Fitting a nanobody to a DUF6129 protein

A loop leucine, met by the binder at both its side chain and its backbone, marks the site on our target, a DUF6129 domain-containing protein from a Rhodocyclaceae bacterium.

The target sequence is: MIAIDLARALARRFAGAADGPSCLAAFRAEYPLLRFYGCSEDDIPPRLSPWVAVEGVAVYLVDASAHCLSLTGDPESACGLVFAIEAGD

The starting nanobody is: EVQLVESGGGVVQPGGSLRLSCAASGFTLRKALMYWYRQAAGIERELIASIFLNVLIGYADSVKGRFTISRDNSENTMYLQMNSLRAEDTGLYYCVKNDDPFSPDRDNEANLHWGQGTLVTVSS

Co-folded model of the target and the binder:
């Protein structure tokens, strides 16, 4: 189960990070049972709403079932987070 | 008008390698939840690899470490690199699109688009 306040805090750190991959590595060290990913918001299908959005970072929940990694709306079954960065306008 | 065309299948010796391709049209591959399935004679279809967002990648235990899924978004093409092939890898390999990548239901056939398949035969 992932708490929404944790997701917001991590999104703020990600938004302020100079280097996305290093930030994700720090998250993995702090929360070794969770998975963390980064992508461009342009990669997200248009009908999907983020679980939370903070400072230009949209956060999505990851589900890992039956060898398939996908997105979910259920924080209780989620195993990780995707941080999607808005493309610069 | 989703179309998926697999290629690259063939006959190979155990321990050999093949690279399968799936040329996609009618949608943007970059945004799609895509699978590779396989089916040996007399056996149910098996999900062996999945890719979404280029970073969400999964493999069945039977192929992990030997197979690699990837895609080239500029060519709208998905790939499966198969190394260290074994006789039990023989079968028909399918490229599959799931229309609903949010809490997907793989049993909902209306959401799945299948290619015609490409045959892989591993024989000594």
């Amino acid at each position: 189960m992932i708490a929404i306040d944790l997701a917001r805090a991590l999104a703020r750190r990600f938004a302020g990070a100079a280097d996305g991959p290093s930030c994700l590595a720090a998250f993995r060290a702090e929360y070794p049972l969770l998975r963390f990913y980064g992508c461009s918001e342009d990669d997200i299908p248009p009908r999907l709403s983020p679980w939370v959005a903070v400072e230009g970072v949209a956060v999505y929940l990851v589900d890992a079932s039956a060898h398939c990694l996908s997105l979910t709306g259920d924080p209780e079954s989620a195993c990780g987070l995707v941080f999607a960065i808005e493309a610069g306008d | 008008e989703v179309q998926l065309v697999e290629s690259g299948g063939g006959v190979v010796q155990p321990g050999g390698s093949l690279r399968l391709s799936c040329a996609a049209s009618g949608f943007t591959l970059r945004k799609a939840l895509m699978y590779w399935y396989r089916q040996a004679a007399g056996i149910e279809r098996e999900l062996i690899a999945s890719i979404f967002l280029n970073v969400l990648i999964g493999y069945a235990d039977s192929v992990k470490g030997r197979f690699t899924i990837s895609r080239d978004n500029s060519e709208n093409t998905m790939y499966l690199q198969m190394n260290s092939l074994r006789a039990e890898d023989t079968g028909l390999y399918y490229c599959v699109k799931n229309d609903d990548p949010f809490s997907p239901d793989r049993d909902n056939e209306a959401n799945l688009h299948w290619g015609q398949g490409t045959l892989v035969t591993v024989s000594s």

Every structure and outcome here is computed from a predicted interface, not measured. Numbering runs sequentially along each chain, without an antibody scheme.

That leucine is target Leu71. At the start, the binder's CDR3 pairs with its backbone, CDR2 covers a hydrophobic patch including target Tyr37, Val62 and Val82, and CDR1 meets target Asp42 and Asp43. Each round makes one or more swaps in the incumbent, the best binder so far.

In round 1, F52Y seems to disfavor complex formation in the prediction. Binder Phe52, in CDR2, rests against target Pro45 and Leu71. The tyrosine version has no reliable pose, so contacts cannot explain the cost of its hydroxyl.

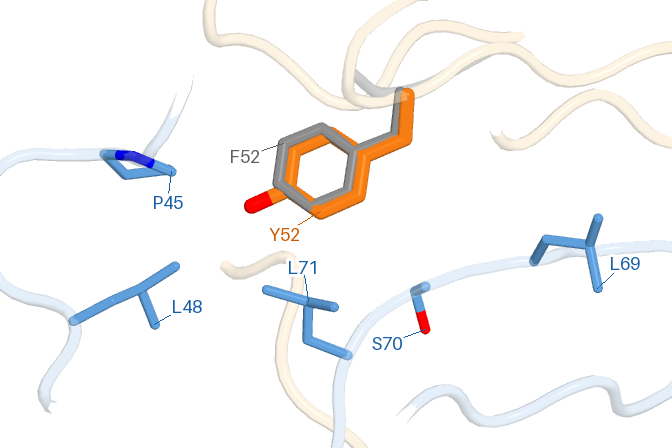
F52Y is shown near target Pro45 and Leu71, with the old side chain gray, the new one orange and target residues blue. Each close-up shows one of several predicted models, with close polar atoms joined by dashes; some don't hold up in repeat predictions, and the text doesn't count them.

In round 2, the Y35T/S103A mutant is expected to bind more avidly, and becomes the incumbent. In CDR1, Thr35 gives up the tyrosine's contact with target Cys68. In CDR3, Ala103 keeps the backbone hydrogen bond to target Leu71 and adds packing against Asp63, while binder Phe102 leaves target Gly73. A backbone bond needs no serine hydroxyl, but neither swap can be credited alone.

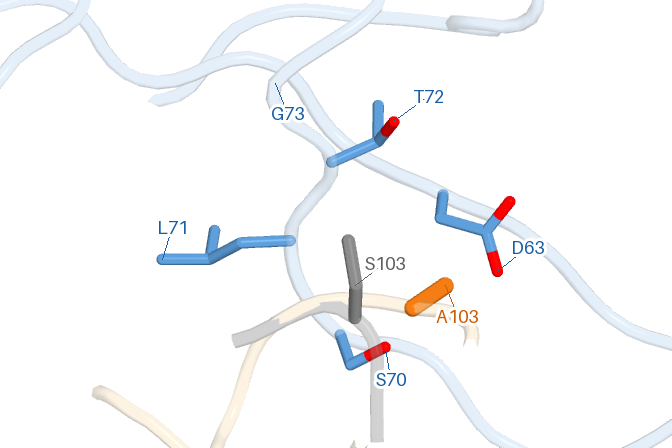
S103A is shown near target Asp63 and Leu71.

Under R30K/L53F, in round 3, predicted affinity drops sharply. Binder Arg30, in CDR1, hydrogen-bonds to the backbone of target Asp42, and Leu53, in CDR2, fits against target Ile44 and Val82. The mutant cannot be placed confidently; either the shorter cation or the bulkier ring could be responsible.

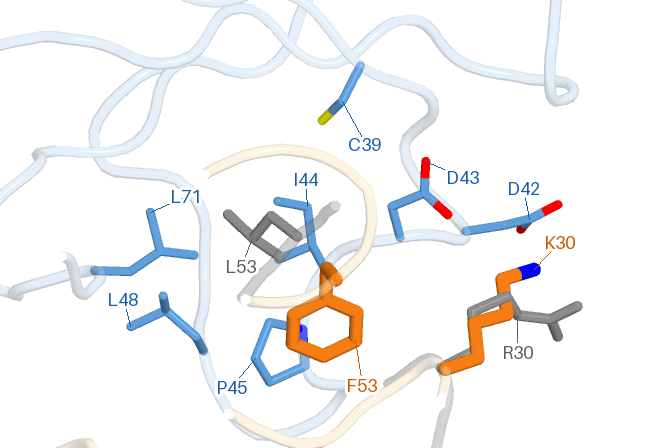
R30K/L53F is shown near target Asp42, Asp43 and Ile44.

Round 4, N54S/R106P, weakens predicted affinity. Ser54, in CDR2, gains a hydrogen bond to target Asp43, which the asparagine only grazes. In CDR3, proline forfeits Arg106's salt bridge to target Asp63, hydrogen bond to Ser70 and packing on Cys68. Binder Leu56 and Ala103 also lose packing, perhaps because proline reshapes the loop.

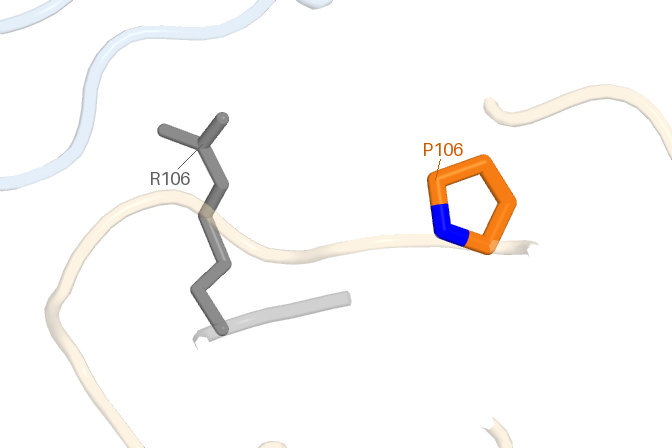
R106P is shown with the old binder laid onto the new pose.

Round 5 sets L33I/L53Y/A103L against the incumbent, and the computed result is far worse. Binder Leu33, in CDR1, only brushes the target, whereas Leu53 packs against target Ile44 and Val82, and binder Ala103 pairs with the Leu71 backbone opposite. Enlarging the latter two binder residues may crowd the interface, but no dependable pose shows it.

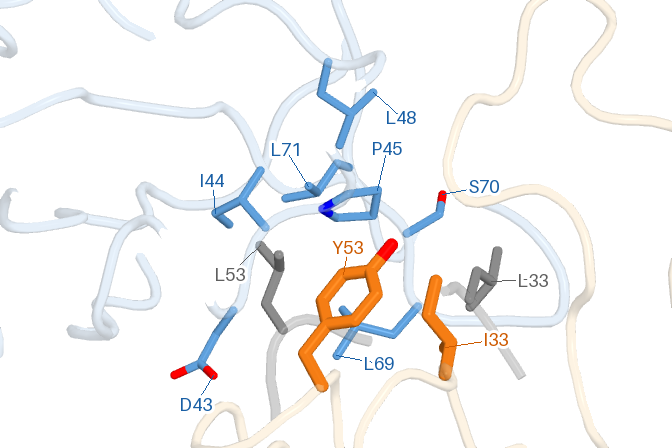
L33I/L53Y is shown near target Ile44, Leu69 and Leu71.

In round 6, K31H is predicted to favor complex formation, and is carried forward. Binder Lys31 touches only target Pro45. Histidine lies along target Asp43, Ile44, Pro45 and Pro46 and hydrogen-bonds to the backbone of Asp42. Its flat, polar ring probably suits this proline-rich stretch better than a flexible chain does.

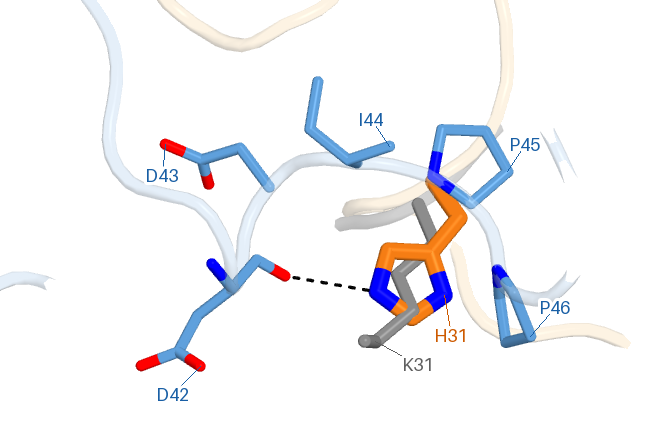
K31H is shown beside target Asp42 through Pro46.

In round 7, the R106M mutant is expected to bind about as well as the incumbent, which stays. Methionine loses the arginine's salt bridge to target Asp63 and hydrogen bonds to Ser65, Ser70 and the Cys68 backbone. Even binder Ala103 loses its backbone bond. The contacts do not explain why this costs so little.

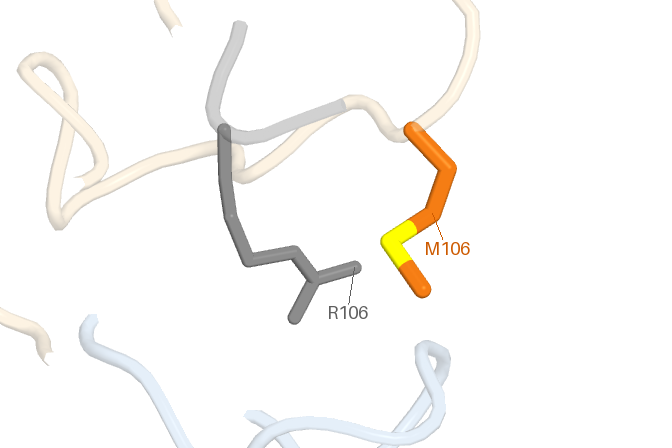
R106M is shown with the old binder overlaid on the new pose.

Under R106L, in round 8, modelled affinity holds roughly steady, and the swap is not kept. Leucine replaces the same polar network with packing against target Ser70. Perhaps arginine's bonds only just repay the cost of immobilizing it and stripping away its water.

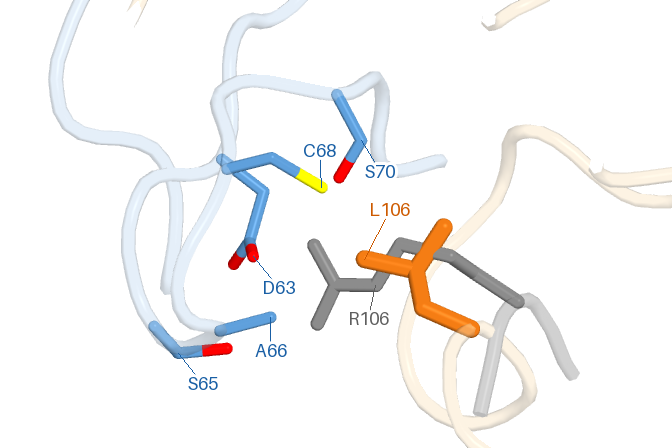
R106L is shown near target Asp63, Cys68 and Ser70.

Round 9, G58L/P101V, lowers predicted affinity. Leu58, in CDR2, packs against target His67 and Leu69, which glycine hardly reaches. Val101, in CDR3, keeps the backbone bond to target Leu71 but loses that to Ser70. Binder Leu33 and Ser50 leave target Cys68, so the added bulk may displace existing packing.

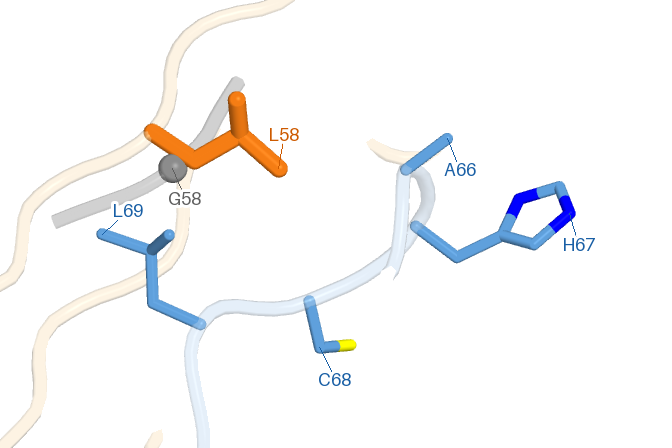
G58L is shown near target His67 and Leu69.

Round 10 tries F52Y on the present incumbent, and the computed result is about equivalent, so nothing changes. Tyrosine retains target Leu71 but loses Pro45. Together with round 1, this suggests that the hydroxyl offers no benefit and that its cost depends on the surrounding sequence.

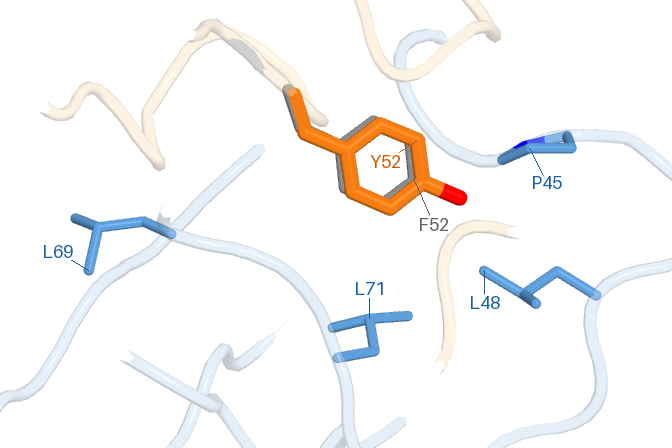
F52Y is shown near target Pro45, Leu48 and Leu71.

In round 11, L33I/L53F/L56Y seems to disfavor the modelled complex. Binder Ile33 loses target Cys68. Phe53 keeps target Ile44 but trades Val82 for Pro45, Leu48 and Leu71, while binder Tyr56, in CDR2, loses target Val62, Ser70 and Val82. Binder Phe52 shifts, and framework Arg71 loses its salt bridge to target Asp43. The rings appear to rearrange the interface.

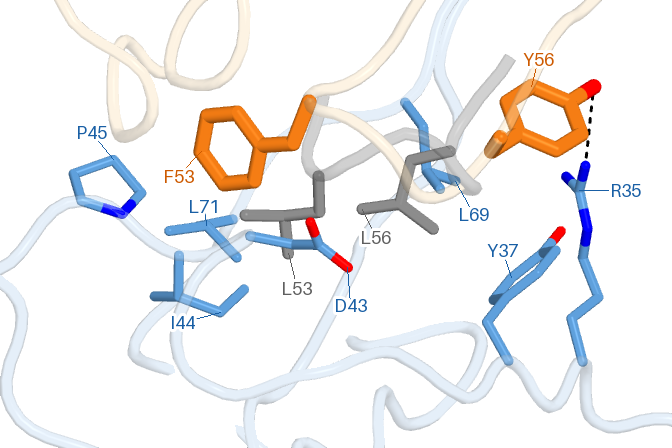
L53F/L56Y is shown near target Tyr37, Ile44 and Leu69.

In round 12, the L56W mutant is expected to bind far less avidly. Binder Leu56 nestles among target Tyr37, Val62, Leu69, Ser70 and Val82. Tryptophan yields no trustworthy pose, plausibly because its broad indole cannot match that hollow.

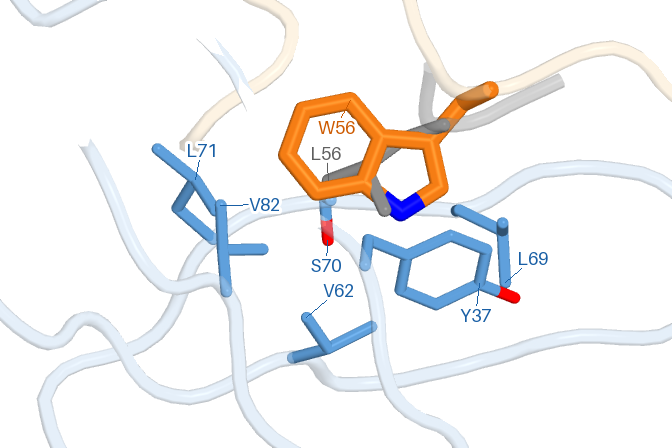
L56W is shown near target Tyr37, Val62 and Val82.

Under R30N, in round 13, predicted affinity goes down. Asparagine preserves the hydrogen bond to the backbone of target Asp42, but loses the packing there and the packing and salt bridge at Asp43. Arginine's reach and charge both seem useful at this acidic edge.

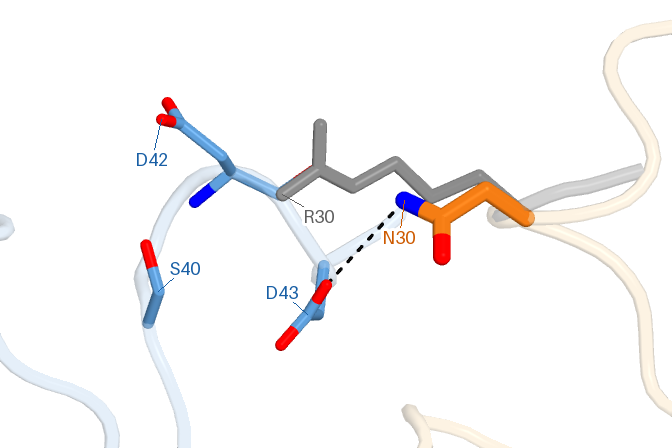
R30N is shown near target Asp42 and Asp43.

Round 14, P101V/P104E/R106L, improves predicted affinity and gives a new incumbent. Binder Pro104 has no lasting contact, whereas Glu104 packs against target Thr72 and hydrogen-bonds to it. Binder Val101 keeps the backbone bond to target Leu71 but not Ser70, and Leu106 exchanges the binder's arginine network for glancing contacts. The glutamate is a plausible source of the gain, though no variant isolates it.

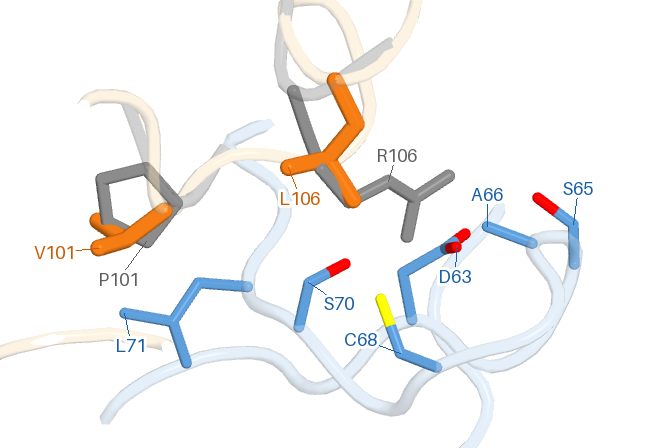
P101V/R106L is shown near target Asp63, Ser70 and Leu71.

Round 15 compares L56I with the incumbent, and the prediction is far worse. Isoleucine retains target Tyr37 and Leu69 but loses Val62 and Val82. The side chains are isomers, so shape is the likely cause: branching nearer the backbone seems to leave part of the hollow unfilled.

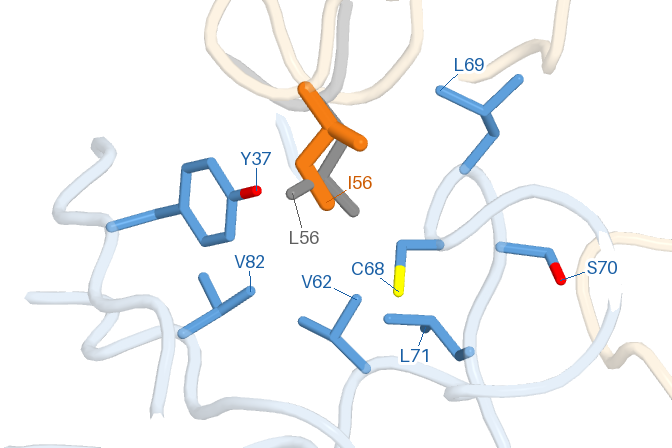
L56I is shown near target Tyr37, Val62, Leu69 and Val82.

In round 16, V101P/E104S/L106P is predicted to disfavor complex formation. Binder Pro101 keeps its backbone bond and Pro106 remains peripheral, but Ser104 loses target Thr72. Binder Ala103 also parts from target Asp63 and Leu71. A shorter side chain, a stiffer loop or both may be at fault.

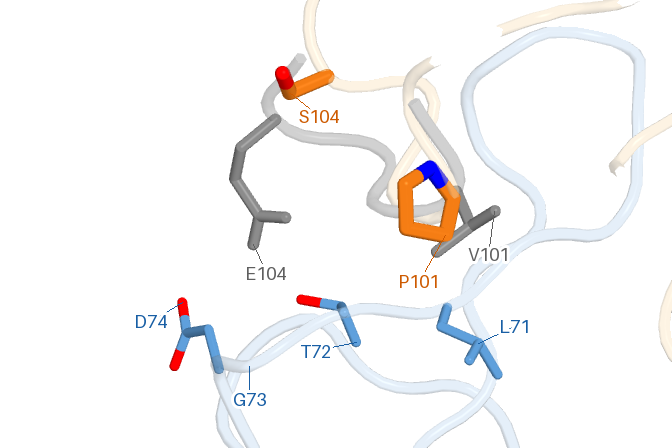
V101P/E104S is shown near target Leu71 and Thr72.

In round 17, the V55N/A103W/E104R mutant is expected to bind far less avidly. The swaps make binder Val55 polar where CDR2 covers target Tyr37, Gly38 and Cys39, add bulk beside target Asp63, and reverse the charge facing Thr72. Without a credible pose or single swaps, their effects cannot be separated.

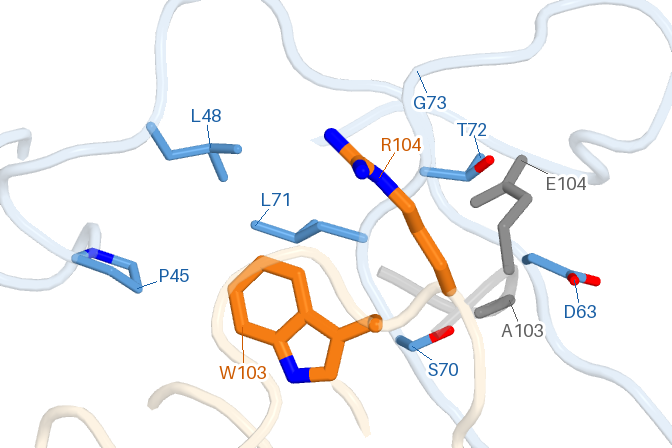
A103W/E104R is shown near target Asp63, Leu71 and Thr72.

The best design is that of round 14, carrying K31H/Y35T/P101V/S103A/P104E/R106L. It is predicted to be far better than the start, with a confidently modelled interface.

Its sequence is: EVQLVESGGGVVQPGGSLRLSCAASGFTLRHALMTWYRQAAGIERELIASIFLNVLIGYADSVKGRFTISRDNSENTMYLQMNSLRAEDTGLYYCVKNDDVFAEDLDNEANLHWGQGTLVTVSS

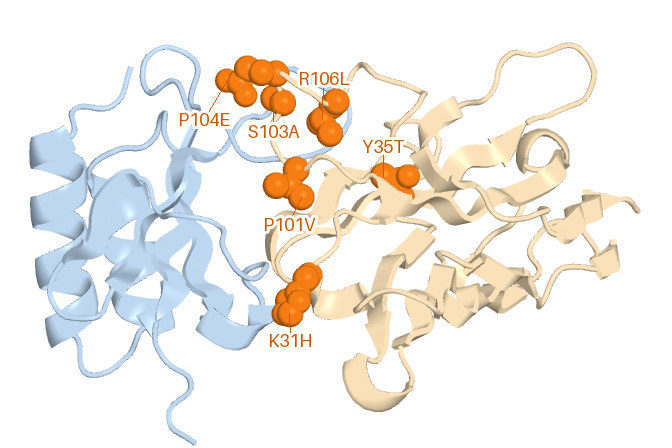
The final complex is shown with the target pale blue, the binder pale orange and side chains that differ from the start as orange spheres.

The predictions favor a binder whose CDR2 matches the hydrophobic patch in shape. Binder Leu56, reaching target Val62 and Val82, is the clearest requirement, flanked by binder Phe52, Leu53 and Val55. In CDR1, they favor a long cation, Arg30, against target Asp42 and Asp43, and a polar ring, His31, along the adjoining prolines. In CDR3, they favor backbone pairing with target Leu71 and, on evidence from combined swaps, a small Ala103 and a Glu104 that reaches target Thr72. Binder position 106 needs no charge.

The predictions argue against isoleucine or tryptophan at binder position 56 and asparagine at 30. Less certainly, since these swaps never come alone, they also discourage aromatic rings at 53, bulk at 58 or 103, and proline at 106.